# Mutating an antibody against a DUF6922 domain-containing protein

The target is a DUF6922 domain-containing protein from the Parcubacteria group: MKHMRKIPQKLQPFLWSKNVRELDLKRDKNYIIPQILAFGSLKEIKWLLKVYGKSKTRKVFLENPQPIFTASLLHFVKNFVLDIRRKEIDEKKYLTNIIGTAR

The starting antibody Fv, numbered sequentially along each chain: VH: QVQLVESGGGLVKPGGSLRLSCAASGFTFSNYPMTWIRQAPGQGLEWVSYINSDSSLTYYADSVKGRFTISRDNAKNSLFLQMNSLRVEDTAVYYCARLNKIGVLDVWGQGTTVTVSS VL: DIQMTQSPSSLSASVGDRVTITCRASQSIIYRLNWYQQKPGKAPKLLIYAASNLLSGVPSRFSGSGSGTDFTLTISSLQPEDFATYYCQQNYNPPKITFGQGTRLEIK

Co-folded model of the target and the binder:
């Protein structure tokens, strides 16, 4: 029951680049985990941790950096969700970089 | 460098059809969801449609649902909007826009004008 | 759908003034609120994302604040080139985004 469950349709807004009906929890963990950490509320993050466990969530986060976090969100995820404050990470790989064209 | 260019606008009678195109360059088009946004003369911005990167997920504003079809050809770096059963209220400038990895519309085309009039 | 209400609909101000435009969401969008500037005949241009993050190349006189349902765009010292229409836009549900109705800023 707690493993290999279908992804709830109510998560579709947070997983906007892929159709949730076509996602698999095991196969697509490298998409699902960063997306929910970056865009989910505490409710969705709680779901994520229940399904994957903290250890696997941390491993995927560390091995698959995505430049989708603001500095404050990255700080929150590192220190309060995943407890990886001891581990040095290259924050530039996680931080959003949108360059303006205001000419 | 990163660029979106719309085309296919024009004058059409109510009930007619048009197909808009949006050509993408300077980025890996197949990695990004795309949107259509429109703006009627003198009015605000209105979201029209969304398509994800592999076309497995599409959404439409209620005002166009059933009449418009969004599609993409990733091999040709092209986004499309097929507009059928056009109404006068569909008169607008139509923009294509890229949805980036954080869900923000960071690149817009310059727009193509659609005029629906008797 | 999440409704975005901007205030005011239009305003006039003088060069050098501090200008404030507000945007209210019909439900909490946390901080997933963007601001756009649109000049006549041009496509909208992103100024601020995630409520308060200024894009590189946008003048530092622009700033954004707020979270939850209430958001503010501030221009600290209005310049003549800031004449434009400003839109807020939520991306809490990115496939189904919505815009505020716009605020037309005129220079006295």
């Amino acid at each position: 029951m707690k493993h290999m469950r279908k992804i709830p349709q109510k998560l579709q807004p947070f997983l906007w680049s892929k159709n949730v009906r076509e996602l698999d929890l095991k196969r697509d963990k490298n998409y699902i985990i960063p997306q929910i950490l970056a865009f989910g509320s505490l409710k969705e993050i709680k779901w994520l941790l229940k399904v994957y466990g903290k250890s696997k969530t941390r491993k995927v986060f560390l091995e698959n950096p995505q430049p989708i976090f603001t500095a404050s969100l990255l700080h929150f995820v590192k220190n309060f969700v995943l407890d990886i404050r001891r581990k040095e990470i290259d924050e530039k790989k996680y931080l959003t970089n949108i360059i303006g064209t205001a000419r | 460098q990163v660029q979106l260019v719309e085309s296919g606008g024009g004058l059409v009678k109510p009930g007619g059809s048009l197909r808009l195109s949006c050509a993408a360059s300077g980025f890996t088009f197949s990695n990004y969801p795309m949107t259509w946004i429109r703006q009627a003369p003198g009015q605000g911005l209105e979201w029209v449609s969304y398509i994800n990167s592999d076309s497995s997920l599409t959404y439409y504003a209620d005002s166009v649902k059933g009449r418009f079809t969004i599609s993409r050809d990733n091999a040709k770096n092209s986004l499309f909007l097929q507009m059928n059963s056009l109404r006068v209220e569909d008169t607008a400038v139509y923009y294509c826009a890229r949805l980036n990895k954080i869900g923000v519309l960071d690149v817009w085309g310059q727009g193509t004008t659609v005029t629906v009039s008797s | 759908d999440i409704q975005m209400t901007q205030s005011p609909s239009s305003l006039s101000a003088s060069v050098g003034d501090r200008v404030t435009i507000t945007c209210r969401a019909s439900q909490s969008i946390i901080y997933r609120l963007n601001w756009y500037q649109q000049k006549p005949g041009k496509a909208p241009k992103l100024l601020i994302y995630a409520a308060s993050n200024l894009l590189s190349g946008v003048p530092s006189r622009f700033s954004g604040s707020g979270s939850g349902t209430d958001f503010t765009l501030t221009i600290s010292s209005l310049q003549p080139e800031d004449f434009a229409t400003y839109y807020c836009q939520q991306n809490y549900n990115p496939p189904k985004i919505t815009f505020g109705q716009g605020t037309r800023l005129e220079i006295k």

All structures and binding outcomes here are computed predictions, and none comes from an experiment.

## Asparagine in place of heavy Ser56, serine in place of heavy Leu57

How does the design respond to these neighbouring CDR-H2 mutations?

Computed binding goes down, and the parent sequence stays. Heavy Ser56 uses its backbone to hydrogen-bond with target Asn19, whereas the asparagine only grazes target Glu22. The small serine at heavy 57 also gives up leucine's packing against target Gln12. Either loss could contribute.

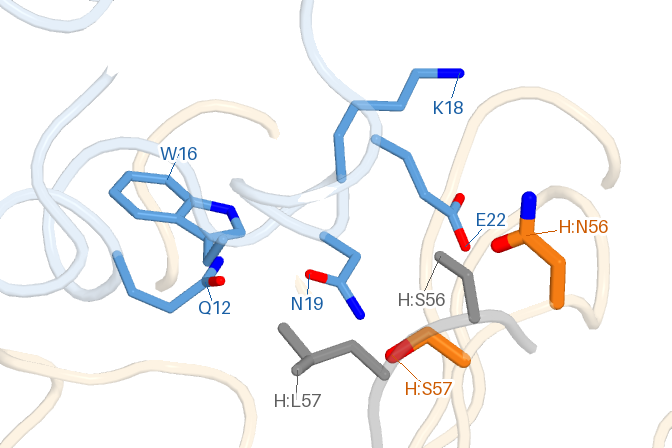
Asparagine at heavy 56 and serine at heavy 57 near target Gln12, Asn19 and Glu22, with old side chains gray, new ones orange and target residues blue. The close-ups each come from a single predicted structure, whose polar contacts are dashed; the text goes by what most predictions agree on, which may be fewer bonds.

## Tyrosine in place of heavy Ser53, tryptophan in place of heavy Ile102, isoleucine in place of light Tyr31

What follows from changing CDR-H2, CDR-H3 and CDR-L1 together?

The design ranks far worse and is dropped. In the parent sequence, heavy Ile102 nestles against target Phe39, Ile68, Thr96 and Ile98, while the other two residues touch the target only faintly. Tryptophan may be too bulky for that largely hydrophobic patch, but the mutant cannot be placed reliably enough to tell.

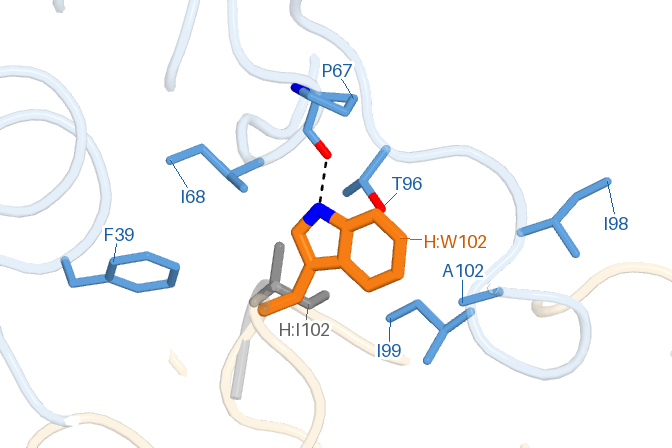
Tryptophan in place of heavy Ile102, with target Phe39, Ile68, Thr96 and Ile98.

## Glutamine in place of heavy Leu99, glutamate in place of light Asn93

What does extra polarity do in CDR-H3 and CDR-L3?

Predicted affinity is lower, so neither mutation is kept. Heavy 99 still brushes target Trp16 and light 93 still rests on target Pro13, but light Arg32 loses its hydrogen bond to the backbone of target Ala38. An amide and an acid may be poor partners for these nonpolar rings.

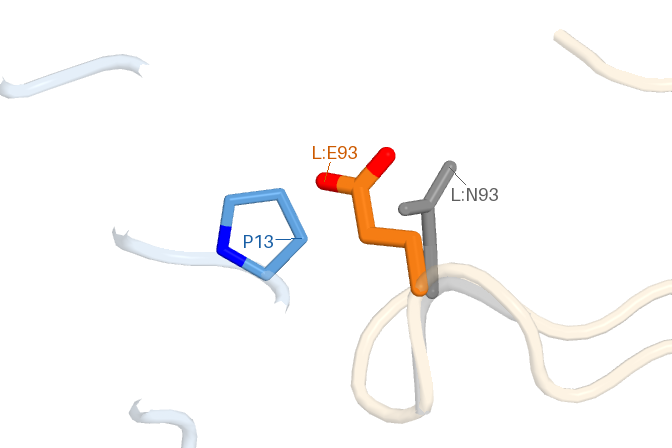
Glutamate in place of light Asn93, beside target Pro13.

## Serine in place of heavy Leu57, methionine in place of heavy Gly103

How does a smaller CDR-H2 residue combine with a larger one in CDR-H3?

Computed binding is about the same, and the parent sequence stands. Heavy 57 lets go of target Gln12, while methionine packs against target Trp16, which glycine scarcely reaches. The antibody shifts, gaining contacts with target Pro67 and Ile99 but losing hydrogen bonds to the backbone of target Trp16, Ser17 and Ala38. Gains and losses seem to cancel.

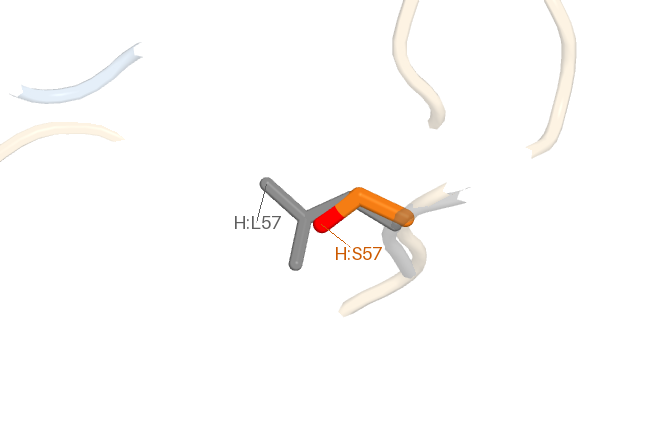
Serine in place of heavy Leu57, with the old binder overlaid on the new pose and no target residue near enough to draw.

## Asparagine in place of heavy Ser56, proline in place of heavy Tyr59

How does the CDR-H2 asparagine fare alongside a proline?

The modelled interface improves, making this the parent sequence. Heavy Asn56 now preserves the backbone hydrogen bond to target Asn19, and proline gives up only a faint touch on target Gln12. Light Arg32 loses its bond to target Ala38, but heavy Asp54 gains a salt bridge with target Lys18. That charge pairing may explain the gain, though neither mutation is isolated.

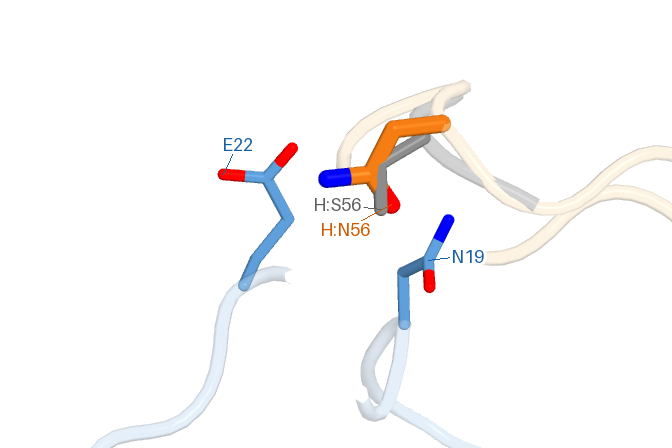
Asparagine in place of heavy Ser56, near target Asn19 and Glu22.

## Asparagine in place of heavy Lys101, glutamine in place of light Asn53

What do these amides bring to CDR-H3 and CDR-L2?

The pair is predicted to improve binding and is carried forward. Heavy Lys101 only skims the target, whereas the shorter, neutral asparagine hydrogen-bonds to the backbone of target Pro67 and packs against Ile68. Glutamine's extra length turns a glancing contact with target Thr70 into packing. Light Tyr49 also trades packing on target Thr96 for a hydrogen bond.

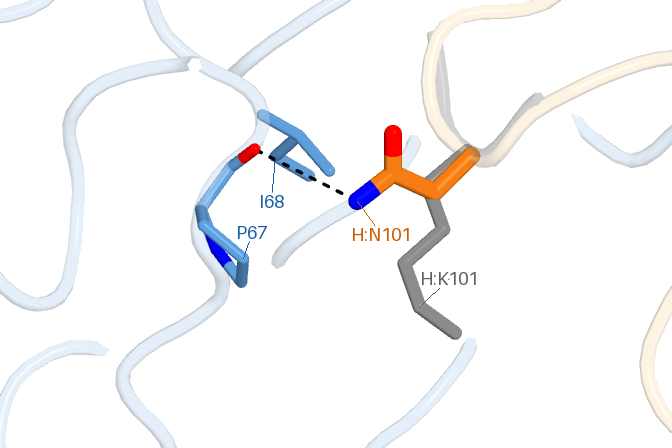
Asparagine in place of heavy Lys101, beside target Pro67 and Ile68.

## Isoleucine in place of heavy Thr58, leucine in place of light Ile30

Do these modest changes in CDR-H2 and CDR-L1 register?

Computed binding goes up, and both join the parent sequence. Heavy 58 has no lasting target contact either way, and light 30 lies against target Ser41 as before. Heavy Pro33 and light Tyr49 gain packing on target Ser17 and Thr96 respectively, while heavy Asn101 loses its hydrogen bond. The contacts offer no clear explanation.

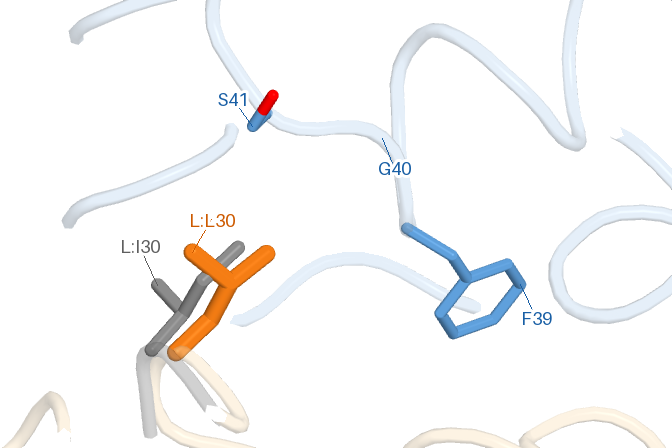
Leucine in place of light Ile30, near target Phe39, Gly40 and Ser41.

## Tyrosine in place of heavy Pro59, aspartate in place of light Ser52, threonine in place of light Ile97

What happens when a CDR-H2 reversion accompanies mutations in CDR-L2 and CDR-L3?

Predicted affinity holds roughly level, so the parent sequence remains. The restored tyrosine just reaches target Gln12, and neither light position engages the target before or after. This suggests that heavy Pro59 is not essential here.

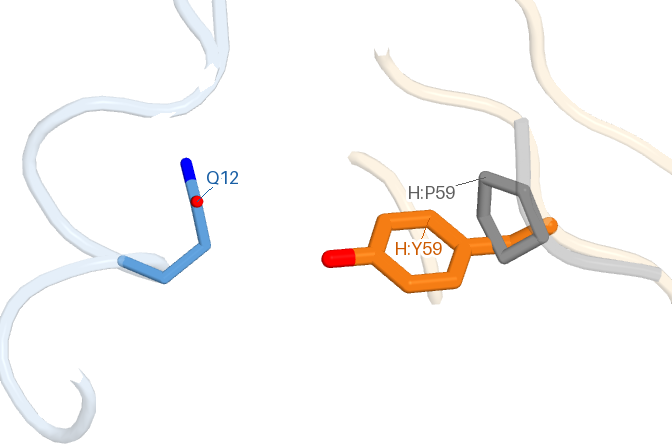
Tyrosine in place of heavy Pro59, near target Gln12.

## Proline in place of light Arg32, asparagine in place of light Tyr92

What is the effect of smaller side chains in CDR-L1 and CDR-L3?

The modelled interface deteriorates sharply, and the step is discarded. Light Arg32 lies against target Phe39 and light Tyr92 against target Phe14, but proline loses touch and asparagine merely grazes target Pro13. Light Pro94 and Pro95 also come off target Trp16. The target's aromatic rings probably need the broad surfaces that arginine and tyrosine supply.

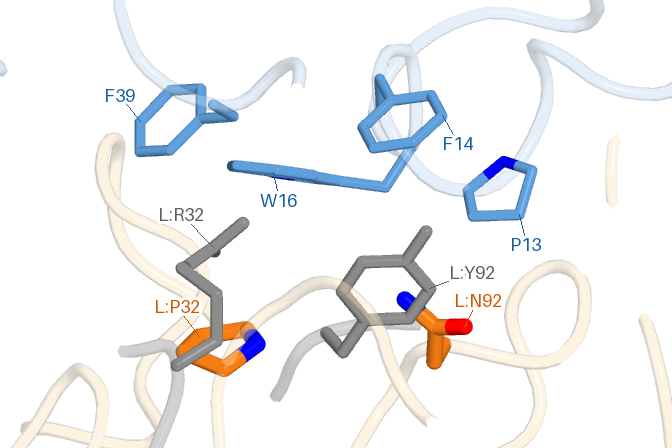
Proline at light 32 and asparagine at light 92, with target Pro13, Phe14, Trp16 and Phe39.

## Serine in place of heavy Asn52, histidine in place of heavy Asn56

What comes of replacing these CDR-H2 asparagines?

This step ranks worse and is set aside. Histidine keeps the backbone bond to target Asn19 and adds a hydrogen bond and packing with target Glu22. Serine, however, loses heavy Asn52's packing and hydrogen bond to the backbone of target Ser17, and heavy Asp54 sits near the like charge of target Glu22. These costs appear to outweigh the new contacts.

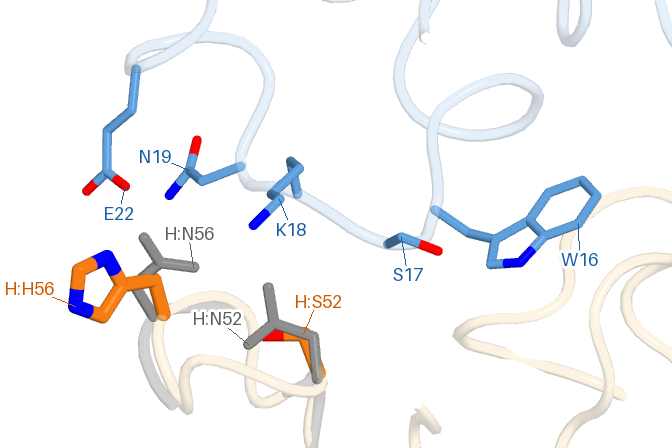
Serine at heavy 52 and histidine at heavy 56, with target Ser17, Asn19 and Glu22.

## Arginine in place of heavy Asn56, phenylalanine in place of light Leu55, valine in place of light Ser56

How does a positive charge in CDR-H2 combine with a more hydrophobic CDR-L2?

Predicted affinity is lower, leaving the parent sequence in place. Arginine forms a salt bridge with target Glu22, but the one between heavy Asp54 and target Lys18 disappears, so charge pairing may simply be relocated. Phenylalanine keeps leucine's contact with target Ile98 but not Gly100, and valine reaches target Ile99. No single mutation can be blamed.

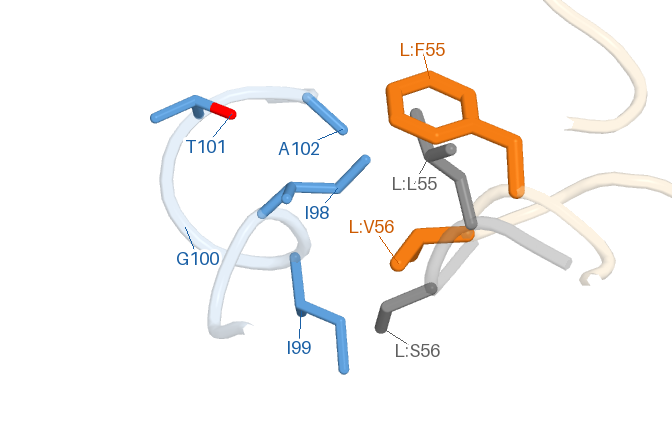
Phenylalanine at light 55 and valine at light 56, near target Ile98, Ile99 and Gly100.

## Methionine in place of heavy Leu99, proline in place of heavy Ile102, tyrosine in place of heavy Gly103

Where does this remodelling of CDR-H3 lead?

Computed binding goes down steeply, and the mutations are dropped. Methionine packs on target Trp16 as leucine does, and tyrosine adds packing there plus hydrogen bonds to the backbone of target Pro13 and Trp16. Yet proline retains only target Phe39 from isoleucine's patch, and the light chain loses contacts with target Phe14, Ser41 and Thr96. The new bonds apparently cannot compensate.

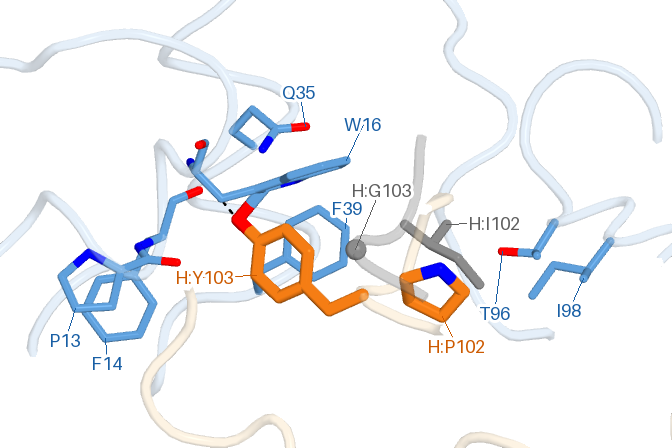
Proline at heavy 102 and tyrosine at heavy 103, with target Pro13, Trp16, Phe39, Thr96 and Ile98.

## Leucine in place of heavy Pro33, asparagine in place of light Leu55

What results from adding a leucine to CDR-H1 and removing one from CDR-L2?

The combination is predicted to impair binding and is not kept. Heavy Leu33 reaches target Trp16 as well as Ser17, but may crowd CDR-H2: heavy Tyr50 loses its bond to the target Trp16 backbone, and heavy Asp54 its salt bridge. Polar asparagine only brushes target Ile98, against which light Leu55 packs.

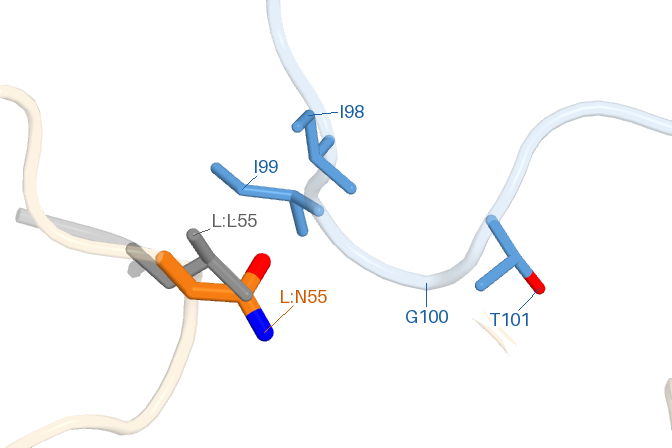
Asparagine in place of light Leu55, near target Ile98 and Gly100.

## Methionine in place of light Tyr31, leucine in place of light Pro95, threonine in place of light Ile97

How do these CDR-L1 and CDR-L3 mutations play out?

The design ranks better and becomes the parent sequence. Leucine keeps proline's contact with target Trp16 and extends to target Gln12. Methionine gives up tyrosine's hydrogen bond to the backbone of target Ala38, and light 97 remains out of contact. Leucine's wider packing is a plausible cause, though it is not tested alone.

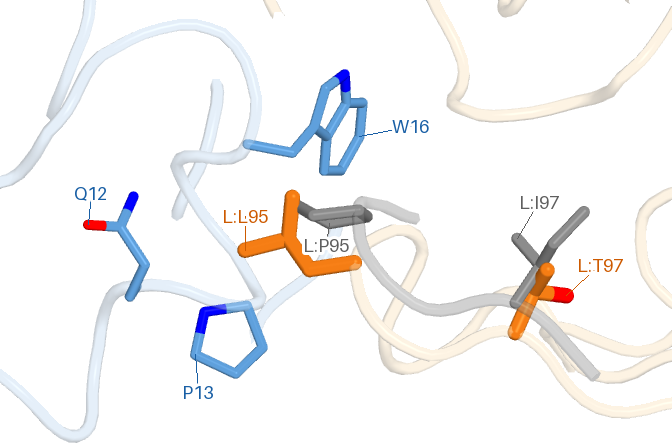
Leucine at light 95 and threonine at light 97, with target Gln12, Pro13 and Trp16.

## Glycine in place of heavy Ile102, phenylalanine in place of light Pro94

What happens when bulk moves from CDR-H3 to CDR-L3?

Predicted affinity is far lower, so the parent sequence stays. Phenylalanine covers target Gln12 and Pro13 in addition to proline's partner, Trp16. Glycine, lacking a side chain, abandons isoleucine's packing against target Phe39, Ile68 and Thr96, and light Tyr49 loses its hydrogen bond. The vacated patch is the likeliest cause.

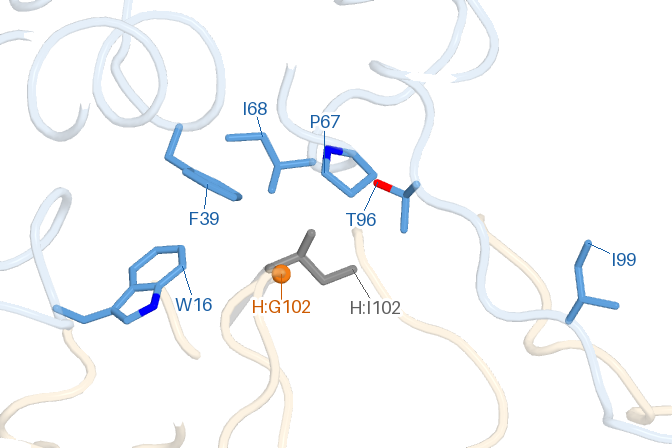
Glycine in place of heavy Ile102, with target Trp16, Phe39, Ile68 and Thr96.

## Tyrosine in place of heavy Leu57, phenylalanine in place of light Leu55

How do aromatic rings compare with leucines in CDR-H2 and CDR-L2?

Computed binding is essentially unchanged, and neither is adopted. Tyrosine keeps target Gln12 while exchanging Trp16 for Asn19. Phenylalanine rests on target Ile99, as leucine does in this parent sequence. Both sites seem to accept a ring without profiting from it.

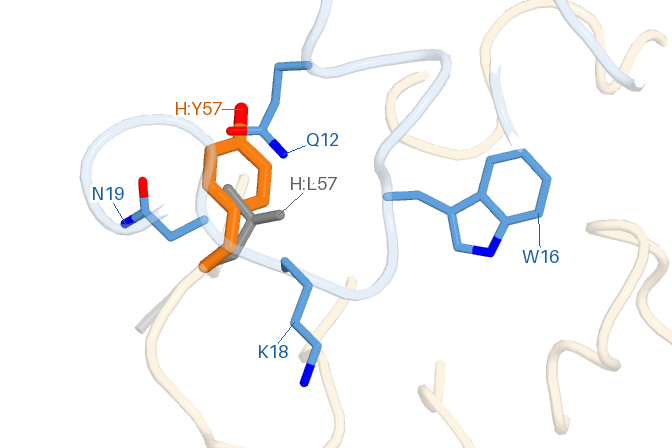
Tyrosine in place of heavy Leu57, near target Gln12, Trp16 and Asn19.

## Arginine in place of light Tyr49, phenylalanine in place of light Leu95

What does a framework mutation do when paired with one in CDR-L3?

The modelled interface deteriorates, and the step is rejected. Light Tyr49 both packs against and hydrogen-bonds to target Thr96, which flexible arginine only skims. Phenylalanine adds target Pro13 to leucine's contacts, but heavy Leu57 comes away from target Trp16. Either lost tyrosine contacts or crowding by the new ring could be responsible.

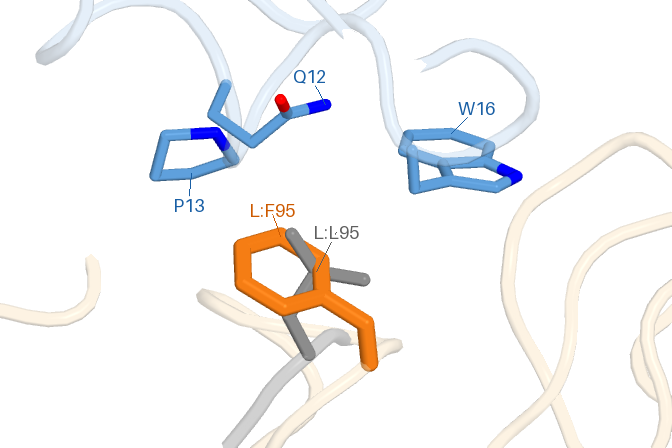
Phenylalanine in place of light Leu95, with target Gln12, Pro13 and Trp16.

## Methionine in place of heavy Leu105, proline in place of light Thr97

Do these CDR-H3 and CDR-L3 mutations make a difference?

The design ranks about the same, and the parent sequence is retained. Neither position holds a lasting target contact before or after, which fits the outcome, although heavy Leu99 loses its packing against target Trp16.

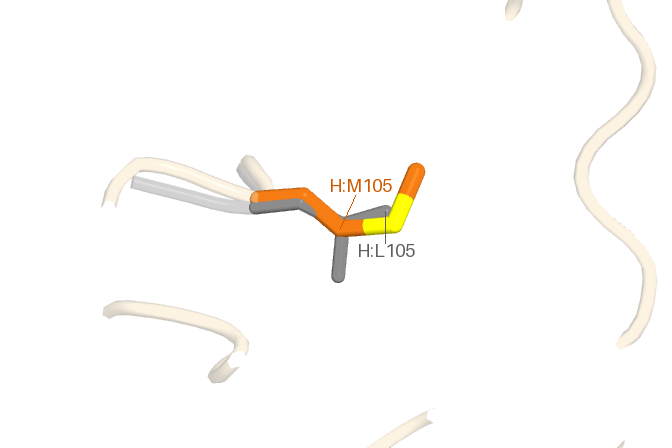
Methionine in place of heavy Leu105, with no target residue close enough to show.

## The final design and what the target wants

The best design carries heavy Asn56, Ile58, Pro59 and Asn101 with light Leu30, Met31, Gln53, Leu95 and Thr97. It ranks far better than the start, and its interface is predicted with confidence.

Its sequence is: VH: QVQLVESGGGLVKPGGSLRLSCAASGFTFSNYPMTWIRQAPGQGLEWVSYINSDSNLIPYADSVKGRFTISRDNAKNSLFLQMNSLRVEDTAVYYCARLNNIGVLDVWGQGTTVTVSS VL: DIQMTQSPSSLSASVGDRVTITCRASQSILMRLNWYQQKPGKAPKLLIYAASQLLSGVPSRFSGSGSGTDFTLTISSLQPEDFATYYCQQNYNPLKTTFGQGTRLEIK

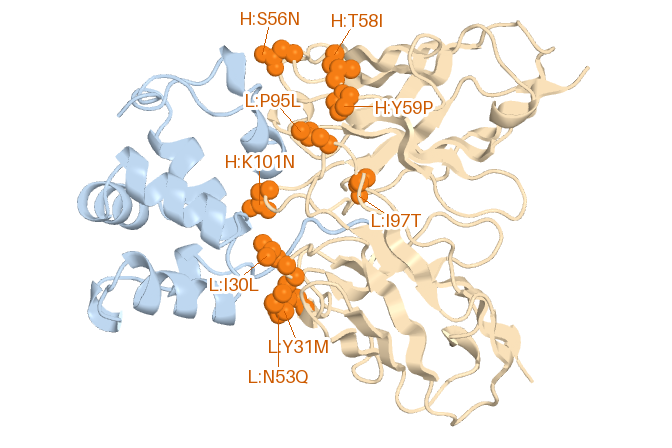
The final complex, with the target pale blue, the binder pale orange and side chains that differ from the start as orange spheres.

Because mutations come in groups, preferences at single positions are inferences. The predictions favor a medium-sized aliphatic side chain, isoleucine, at heavy 102 against target Phe39, Ile68 and Thr96. They favor nonpolar packing around target Trp16 from heavy Leu57 and Leu99 and light Pro94 and Leu95. Large side chains at light Arg32 and Tyr92 cover target Phe39 and Phe14. Light Tyr49 and Gln53 suit target Thr96 and Thr70, with a hydrophobic light 55 beside target Ile99.

Along target Trp16 to Asn19, the predictions favor polar partners: heavy Tyr50 and Asn52 bonding to the target backbone, heavy Asp54 pairing with target Lys18, and the backbone of heavy 56 bonding to target Asn19.

They disfavor tryptophan, proline or glycine at heavy 102, shrinking light 32 and 92 together, and new contacts won at the expense of the CDR-H2 hydrogen bonds or salt bridge.